# Designing a minibinder against a Corallococcus MGMT family protein

The target was an MGMT family protein from Corallococcus, a member of a family known for repairing alkylated DNA. The binding site combined a helical stretch rich in arginine and glycine with neighboring loops that carried another arginine and a pair of prolines.

Target sequence: MPPKKPAAAPLPFHESVMHQVRSIPRGEVRSYAQVALYAGRPGGARGVGRELKLLPGTRTQVPWWRVIRSDGTLAPPVAHEQARRLRLEGVTVSERGQVFRVALKDREDG

Starting binder, 72 residues: SKELLKKLSPRVLREIKRMYIEVREENPDASELELYYGTDEALNEILAENGFEDPTDDELDEVMDKVYLMAQ

Predicted starting complex, target first:
């Protein structure tokens, strides 16, 4: 009787996050919470942020700027650069005070 | 919750800011993004000591947004 094939081990969280983020098309966005959910850690949105820091010269860049907060805002440490990249892709980003926010229409086009 | 930041006294916010700055000084090669996401264990400890247990990631984001801006 042949042995039952074991279920494939889930990807480590880092690799799962990178896979999810690489799949986001140009001009679309996903939330950190959505990426965390699909990477197998519901409620792990801040963990996604931690994994998205990339070491220079060690791997292909992933489109980290396509990942935003669930309320549409951009994380302050990267907000200016993220808004710049998103606008180049046709995503509308408003700025009021120090808060950058992706327009609702662009969050629902996914 | 959306109310956590409003419930933190200025003293607690200053304690969190001090922790953030200390970690930054201890890790001079860390980026601001690494610090913003990398201090959660100490952040949760300070919050728990002040009566705020099990904050959601959204609640932590709100606190760290404020602390990051205060530390600039």

All structures and binding effects described here were predicted by computation, and none was measured experimentally.

The binder met the target with helices 3 and 4. Its D40, D57, L60 and D61 surrounded target R46, while its Y36, D61 and D65 reached target R69. Binder Y37 lay against target R46, G49 and R50, and binder Y36 and Y68 covered target P76 and P77. Each round made substitutions in the baseline, meaning the best binder design up to that point, and was compared with it.

## The side chains around target R46

Round 1 made L60F/D61I in helix 4 and came out far behind in the prediction. Binder L60 had rested against target R46, and binder D61 had formed salt bridges with target R46 and R69. The variant could not be placed reliably on the target, so its contacts were unknown. Removing a negative charge between arginines was a plausible cause, as was crowding by the larger phenylalanine. The baseline was unchanged.

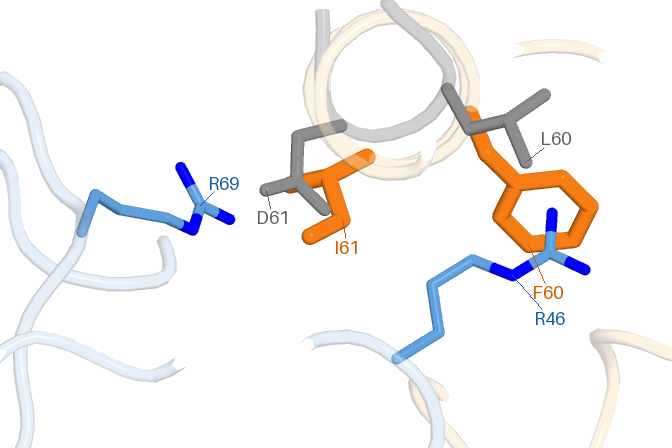
Binder L60F/D61I beside target R46 and R69, with old side chains in gray, new ones in orange and target residues in blue. Here and below, any dashes link polar atoms that lie close in one sampled model; the description keeps to bonds found in a majority of the models.

Round 2, Y37K/L69A, was predicted to weaken binding. In helix 3, binder K37 kept the backbone hydrogen bond to target R50 and touched target Y32, R46 and G49, but it brought a positive charge close to R46. In helix 4, binder A69 lost the leucine's faint contact with target Q98. Charge repulsion and loss of the aromatic ring may have mattered, although the substitutions were not tested separately. Neither was kept.

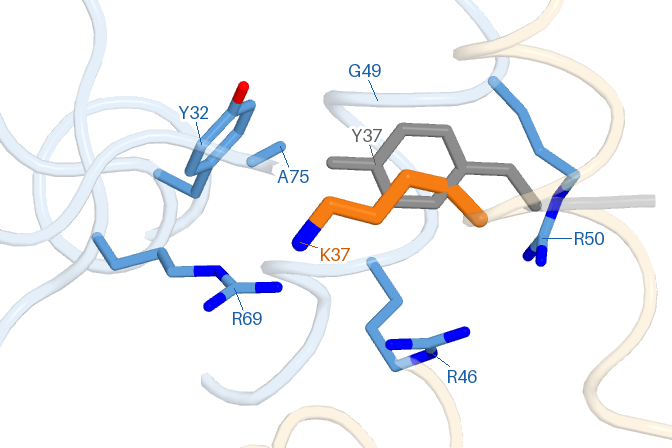
Binder Y37K among target Y32, R46, G49 and R50.

## The end of helix 4

Round 3 introduced L69F, which was predicted to improve binding. Where the binder's leucine had only grazed target Q98, the phenylalanine settled against both Q98 and target P76. A broad, flat ring probably covered this loop surface better than the branched leucine had. L69F entered the baseline.

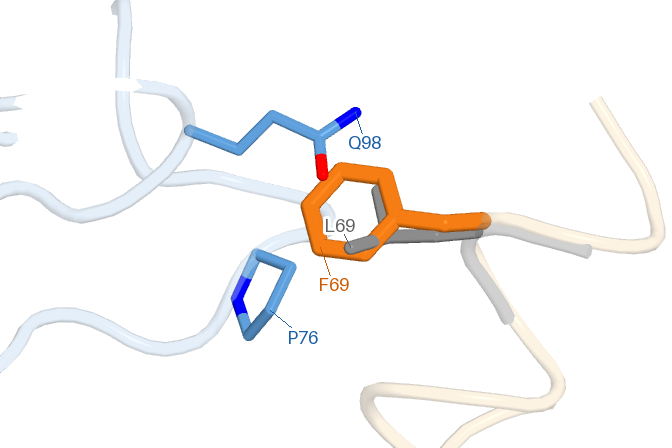
Binder L69F next to target P76 and Q98.

## The face of helix 3

Round 4 tried Y37F/D40M and gave a much poorer predicted binder. The ring at binder position 37 stayed on target G49 but exchanged target R46 and R50 for Y32 and K53. Binder M40 still touched target R46 but could not form the aspartate's salt bridges to R46 and R50, and binder Y36 lost its backbone hydrogen bond to R46.

New salt bridges, from binder E41 to target R50 and from binder D57 to target R46, evidently did not compensate. The pair seemed to have disturbed the fit around these arginines, and it was discarded.

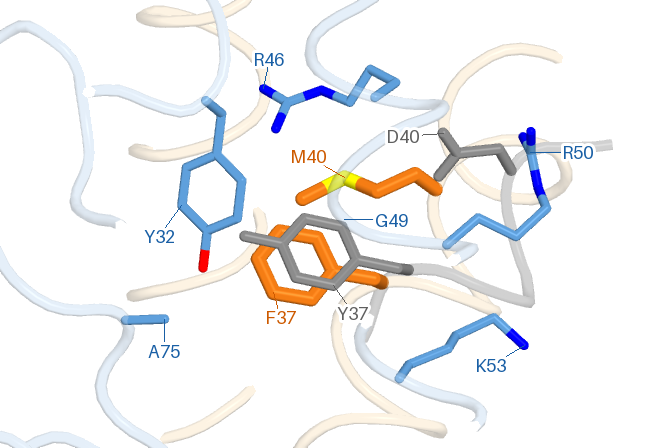
Binder Y37F/D40M with target Y32, R46, G49, R50 and K53.

In round 5, L33A/E41D came out ahead in the prediction. In the baseline, binder L33 had leaned on target L55 and V78, whereas the alanine sat against target K53 and P77. Contact with K53 also passed from binder E34 to binder Y37. Binder position 41 had no stable contact before or after. Helix 3 may have settled a little differently, but the gain could not be assigned to either substitution. Both were carried forward.

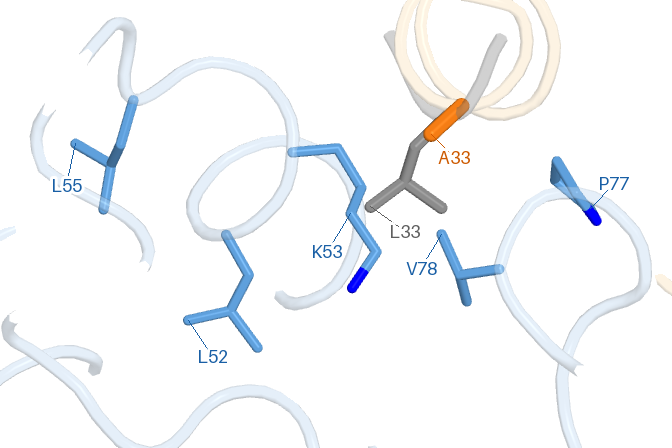
Binder L33A near target K53, L55, P77 and V78.

Round 6, E32D/A33Y, left predicted binding about the same. Binder position 32 skimmed target P77 with either acid. Binder Y33 formed a hydrogen bond to the backbone of target G49 and spread over target G49, L52, K53, L55 and V78, while contact with K53 moved back from binder Y37 to binder E34. The contacts did not explain why this wider footprint brought no benefit. The baseline retained E32 and A33.

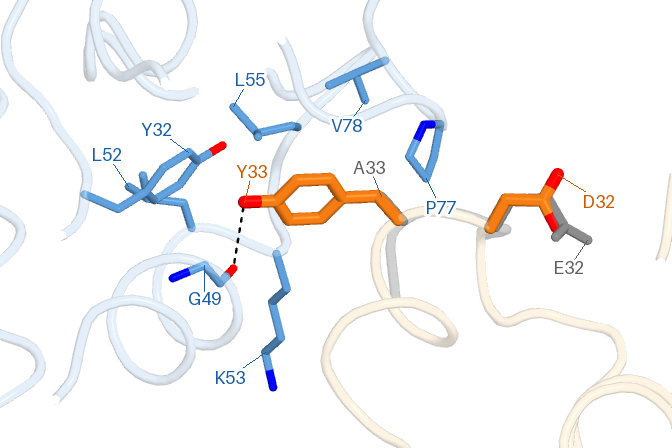
Binder E32D/A33Y with target G49, L52, K53, L55, P77 and V78.

## The two ends of helix 4

With Y68N/F69W, round 7 was predicted to impair binding. Binder Y68 had lain across target P76 and P77, which the shorter asparagine hardly reached. Binder W69, although larger than phenylalanine, left P76 and only brushed target Q98. Aromatic faces stack well on proline rings, so uncovering the prolines was a likely cost. The pair was dropped.

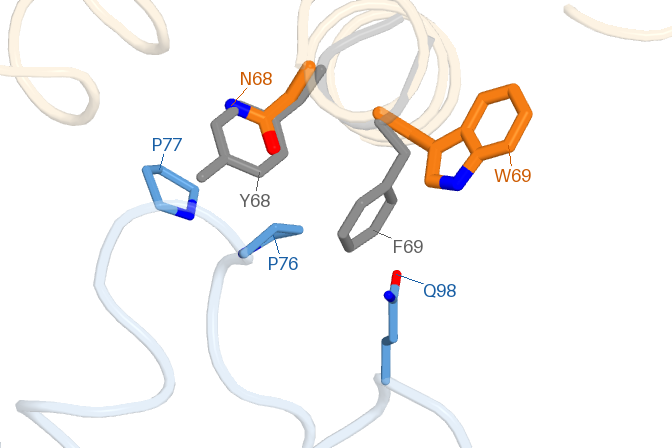
Binder Y68N/F69W opposite target P76, P77 and Q98.

Round 8 placed D57W at the other end of the helix and was predicted to weaken binding greatly. Binder D57 had accepted hydrogen bonds from the backbone of target A45 and R46, at the start of a target helix. The tryptophan bonded to the backbone of target G43 instead and lay against target G43, G44 and R46. A small carboxylate suits the exposed backbone NH groups where a helix begins, and an indole presumably could not fill that role. D57 stayed in the baseline.

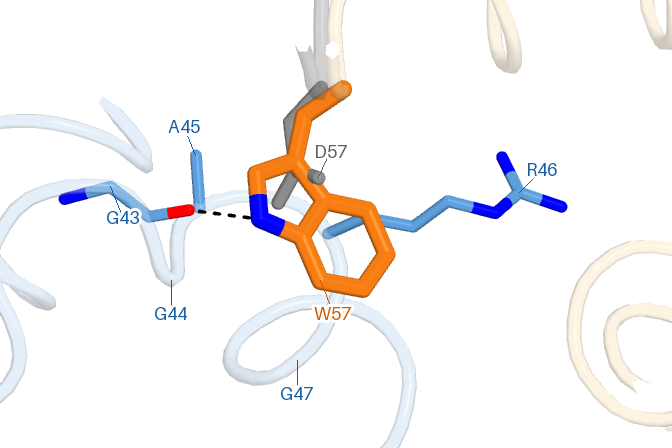
Binder D57W beside the target stretch from G43 to G47.

## The central contacts and the proline loop

Round 9 made Y37W/E62D and produced a better predicted binder. Binder W37 kept the tyrosine's contacts with target R46, G49, R50 and K53 and extended to target Y32, A75 and V78. Binder position 62, in helix 4, made no lasting contact with either side chain. Glycine leaves room on a helix surface, and the larger ring plausibly filled the space over target G49 more completely, although E62D may also have contributed. Both substitutions joined the baseline.

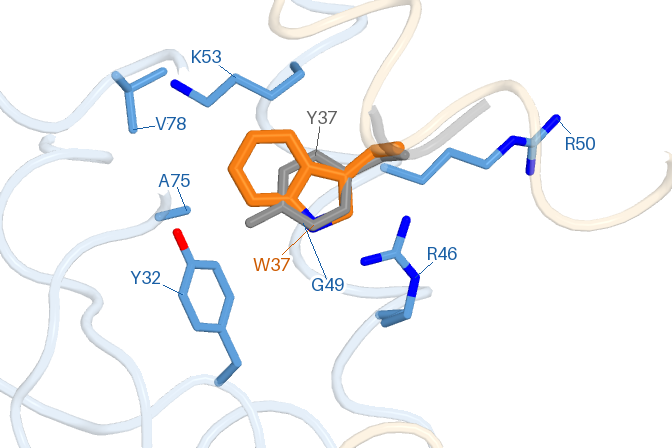
Binder Y37W among target Y32, R46, G49, R50, K53, A75 and V78.

In round 10, L60M/Y68L came out behind in the prediction. Binder M60 touched target R46, as the leucine had. Binder L68 held on to target P77 but lost P76, and its neighbor, binder F69, came away from target P76 and Q98. Added contacts from binder E32 to target P77 and from binder E34 to target K53 did not offset the change. Thinner coverage of the proline loop was the more visible explanation, but L60M could not be excluded. Neither was retained.

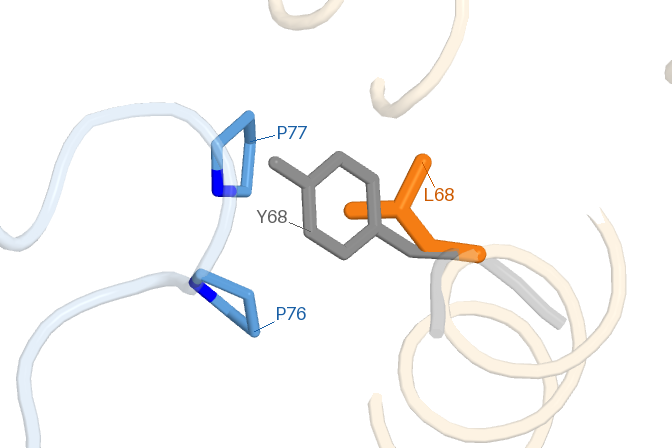
Binder Y68L next to target P76 and P77.

Round 11 tested W37A, which was predicted to impair binding severely. Of the broad surface the tryptophan had covered, the alanine reached only target K53. Binder Y36 also lost its backbone hydrogen bond to target R46, and binder D57 lost its bonds to the backbone of target A45 and R46, though binder D61 gained a salt bridge with target R69. The large ring therefore appeared both to fill space and to hold nearby polar contacts in position. The baseline kept W37.

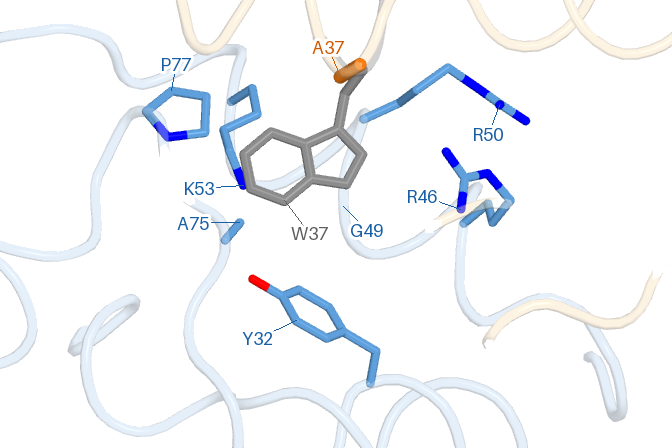
Binder W37A with target Y32, R46, G49, R50 and K53.

Round 12, Y36L in helix 3, gave a far poorer predicted binder. The leucine preserved the backbone hydrogen bond to target R46 and the contact with target P77, but lost target P76 and the hydrogen bond to target R69. Binder W37 also slipped off target V78, and binder D61 gained a salt bridge with R69 while losing its packing against R46. Tyrosine probably suited this spot because it offered a ring to the prolines and a hydroxyl to the arginine. The substitution was rejected.

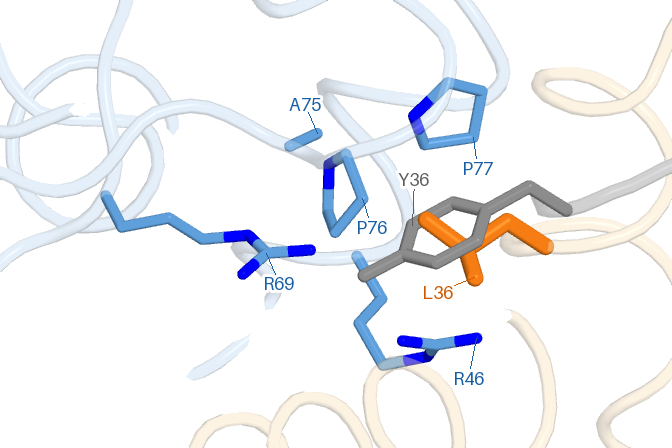
Binder Y36L near target R46, R69, P76 and P77.

Round 13 put Y68E into helix 4 and fell far behind in the prediction. The glutamate made only glancing contact with target P76 and P77, and binder F69 again lost target P76 and Q98. Although the site as a whole was positively charged, this nonpolar patch apparently had little use for a carboxylate. As in round 10, binder Y68 seemed to help seat the ring next to it, and it remained in the baseline.

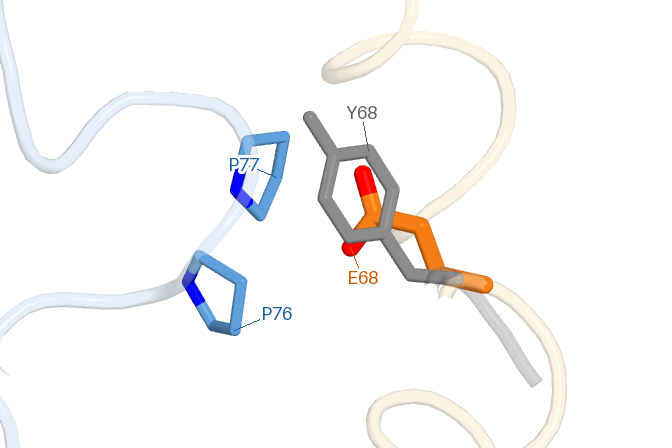
Binder Y68E opposite target P76 and P77.

## The edge of helix 3

In round 14, E34L was predicted to weaken binding. Binder E34 had been at the fringe of target K53, and the leucine was similarly marginal against target L54. These slight contacts did not explain the result, although a longer-range attraction to the basic site may have been lost. The baseline did not change.

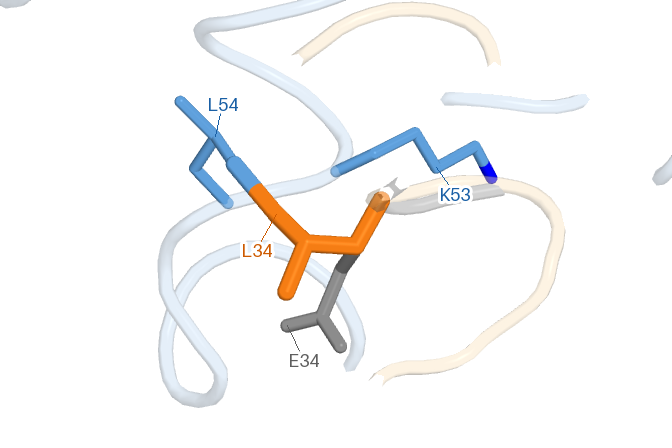
Binder E34L beside target K53 and L54.

## The side chains around target R69

Round 15 combined D65E/F69Y and was predicted to impair binding by a large margin. Binder E65 kept the salt bridge with target R69 and the contact with target P76. Binder Y69 kept the phenylalanine's contacts and added a hydrogen bond to the backbone of target Q98.

Nearby, target R69 gained salt bridges with binder D61 and D62 but lost its hydrogen bond to binder Y36. Packing was also lost between binder W37 and target V78, and between binder D61 and target R46. The longer acid may have shifted target R69 unfavorably, but the contacts only partly accounted for so large a loss. Both substitutions were set aside.

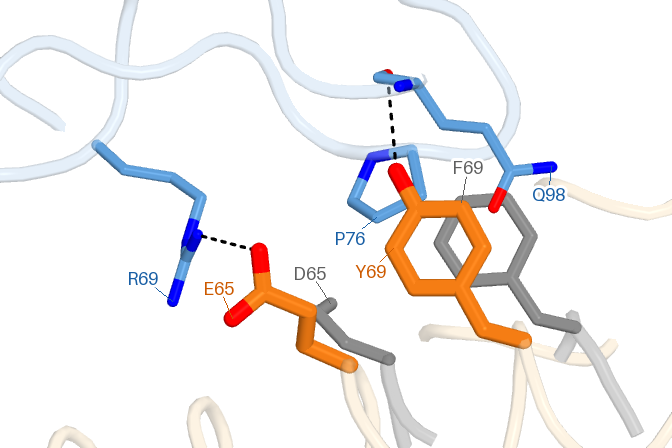
Binder D65E/F69Y with target R69, P76 and Q98.

Round 16, Y36H/D65G, came out far behind in the prediction. Binder Y36 and D65 had each engaged target R69 and P76, and without them no dependable model of the complex emerged. Histidine lacks tyrosine's reach, while glycine removes the charge and tends to destabilize helices, so either could have been responsible. Neither was adopted.

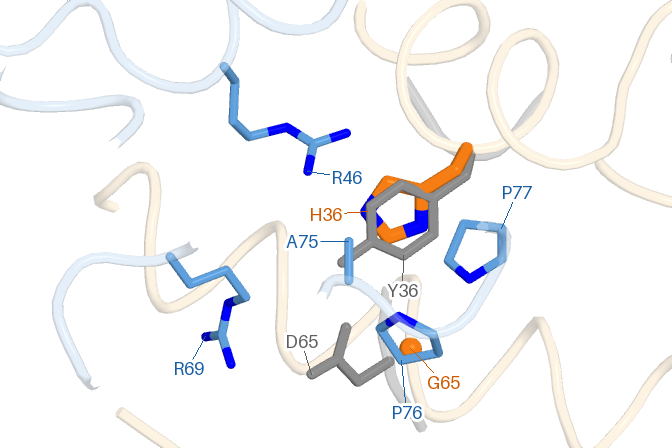
Binder Y36H/D65G near target R46, R69, P76 and P77.

## The ends of the target helix

Round 17 made A33S/D57N and yielded a poorer predicted binder. Binder S33 added a hydrogen bond to target K53 and a contact with target P77. Binder N57 bonded to the backbone of target G43 and R46, where the aspartate had bonded to A45 and R46, and binder D61 no longer packed against R46. A neutral amide may have suited the start of the helix less well than a carboxylate, in line with round 8, though the serine's effect was not isolated. The pair was not kept.

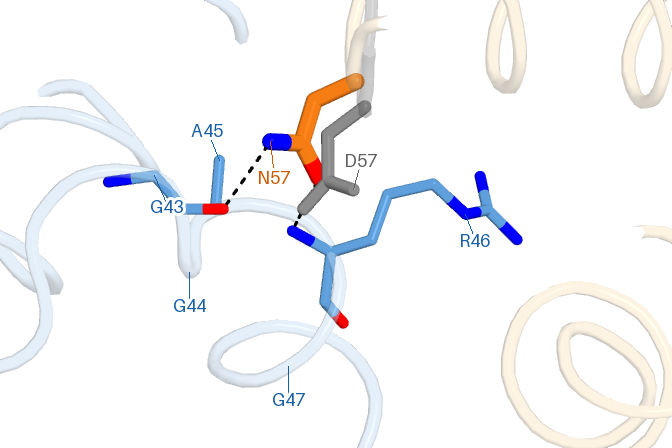
Binder D57N beside target G43, G44, A45, R46 and G47.

## The whole interface

The best design was the baseline set in round 9, which carried L33A/Y37W/E41D/E62D/L69F. It came out far ahead of the starting binder in the prediction, and its interface was modelled with confidence.

Final binder: SKELLKKLSPRVLREIKRMYIEVREENPDASEAELYWGTDDALNEILAENGFEDPTDDELDDVMDKVYFMAQ

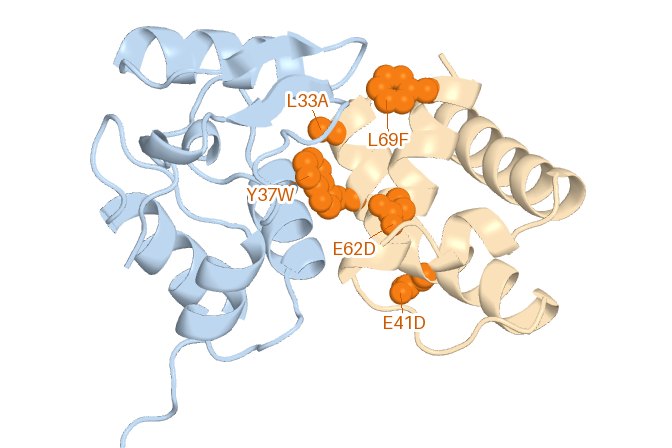
The final complex, with the target in pale blue, the binder in pale orange and the side chains that differ from the start as orange spheres.

The predictions favored aromatic side chains over the target's helix and proline loop. On the binder, these were tryptophan at 37 over target G49, tyrosine at 36 between target R69 and the prolines, tyrosine at 68 across target P76 and P77, and phenylalanine at 69 against target P76 and Q98. Single substitutions supported each of these choices.

They also favored short acids around the rings: binder D57 at the backbone of target A45 and R46, binder D40 and D61 alongside L60 at target R46, and binder D65 at target R69. Among these, only position 57 was changed alone. Binder position 33 accommodated alanine or tyrosine, while binder D41 and D62 were carried along without evidence of their own benefit.

The changes to avoid, according to the predictions, were replacing the rings with small, aliphatic or charged side chains and removing acids that faced the basic site. Extra bulk or an extra hydrogen bond was no guarantee of better predicted binding, particularly when the existing contacts with target R46, R69 and the prolines were disturbed.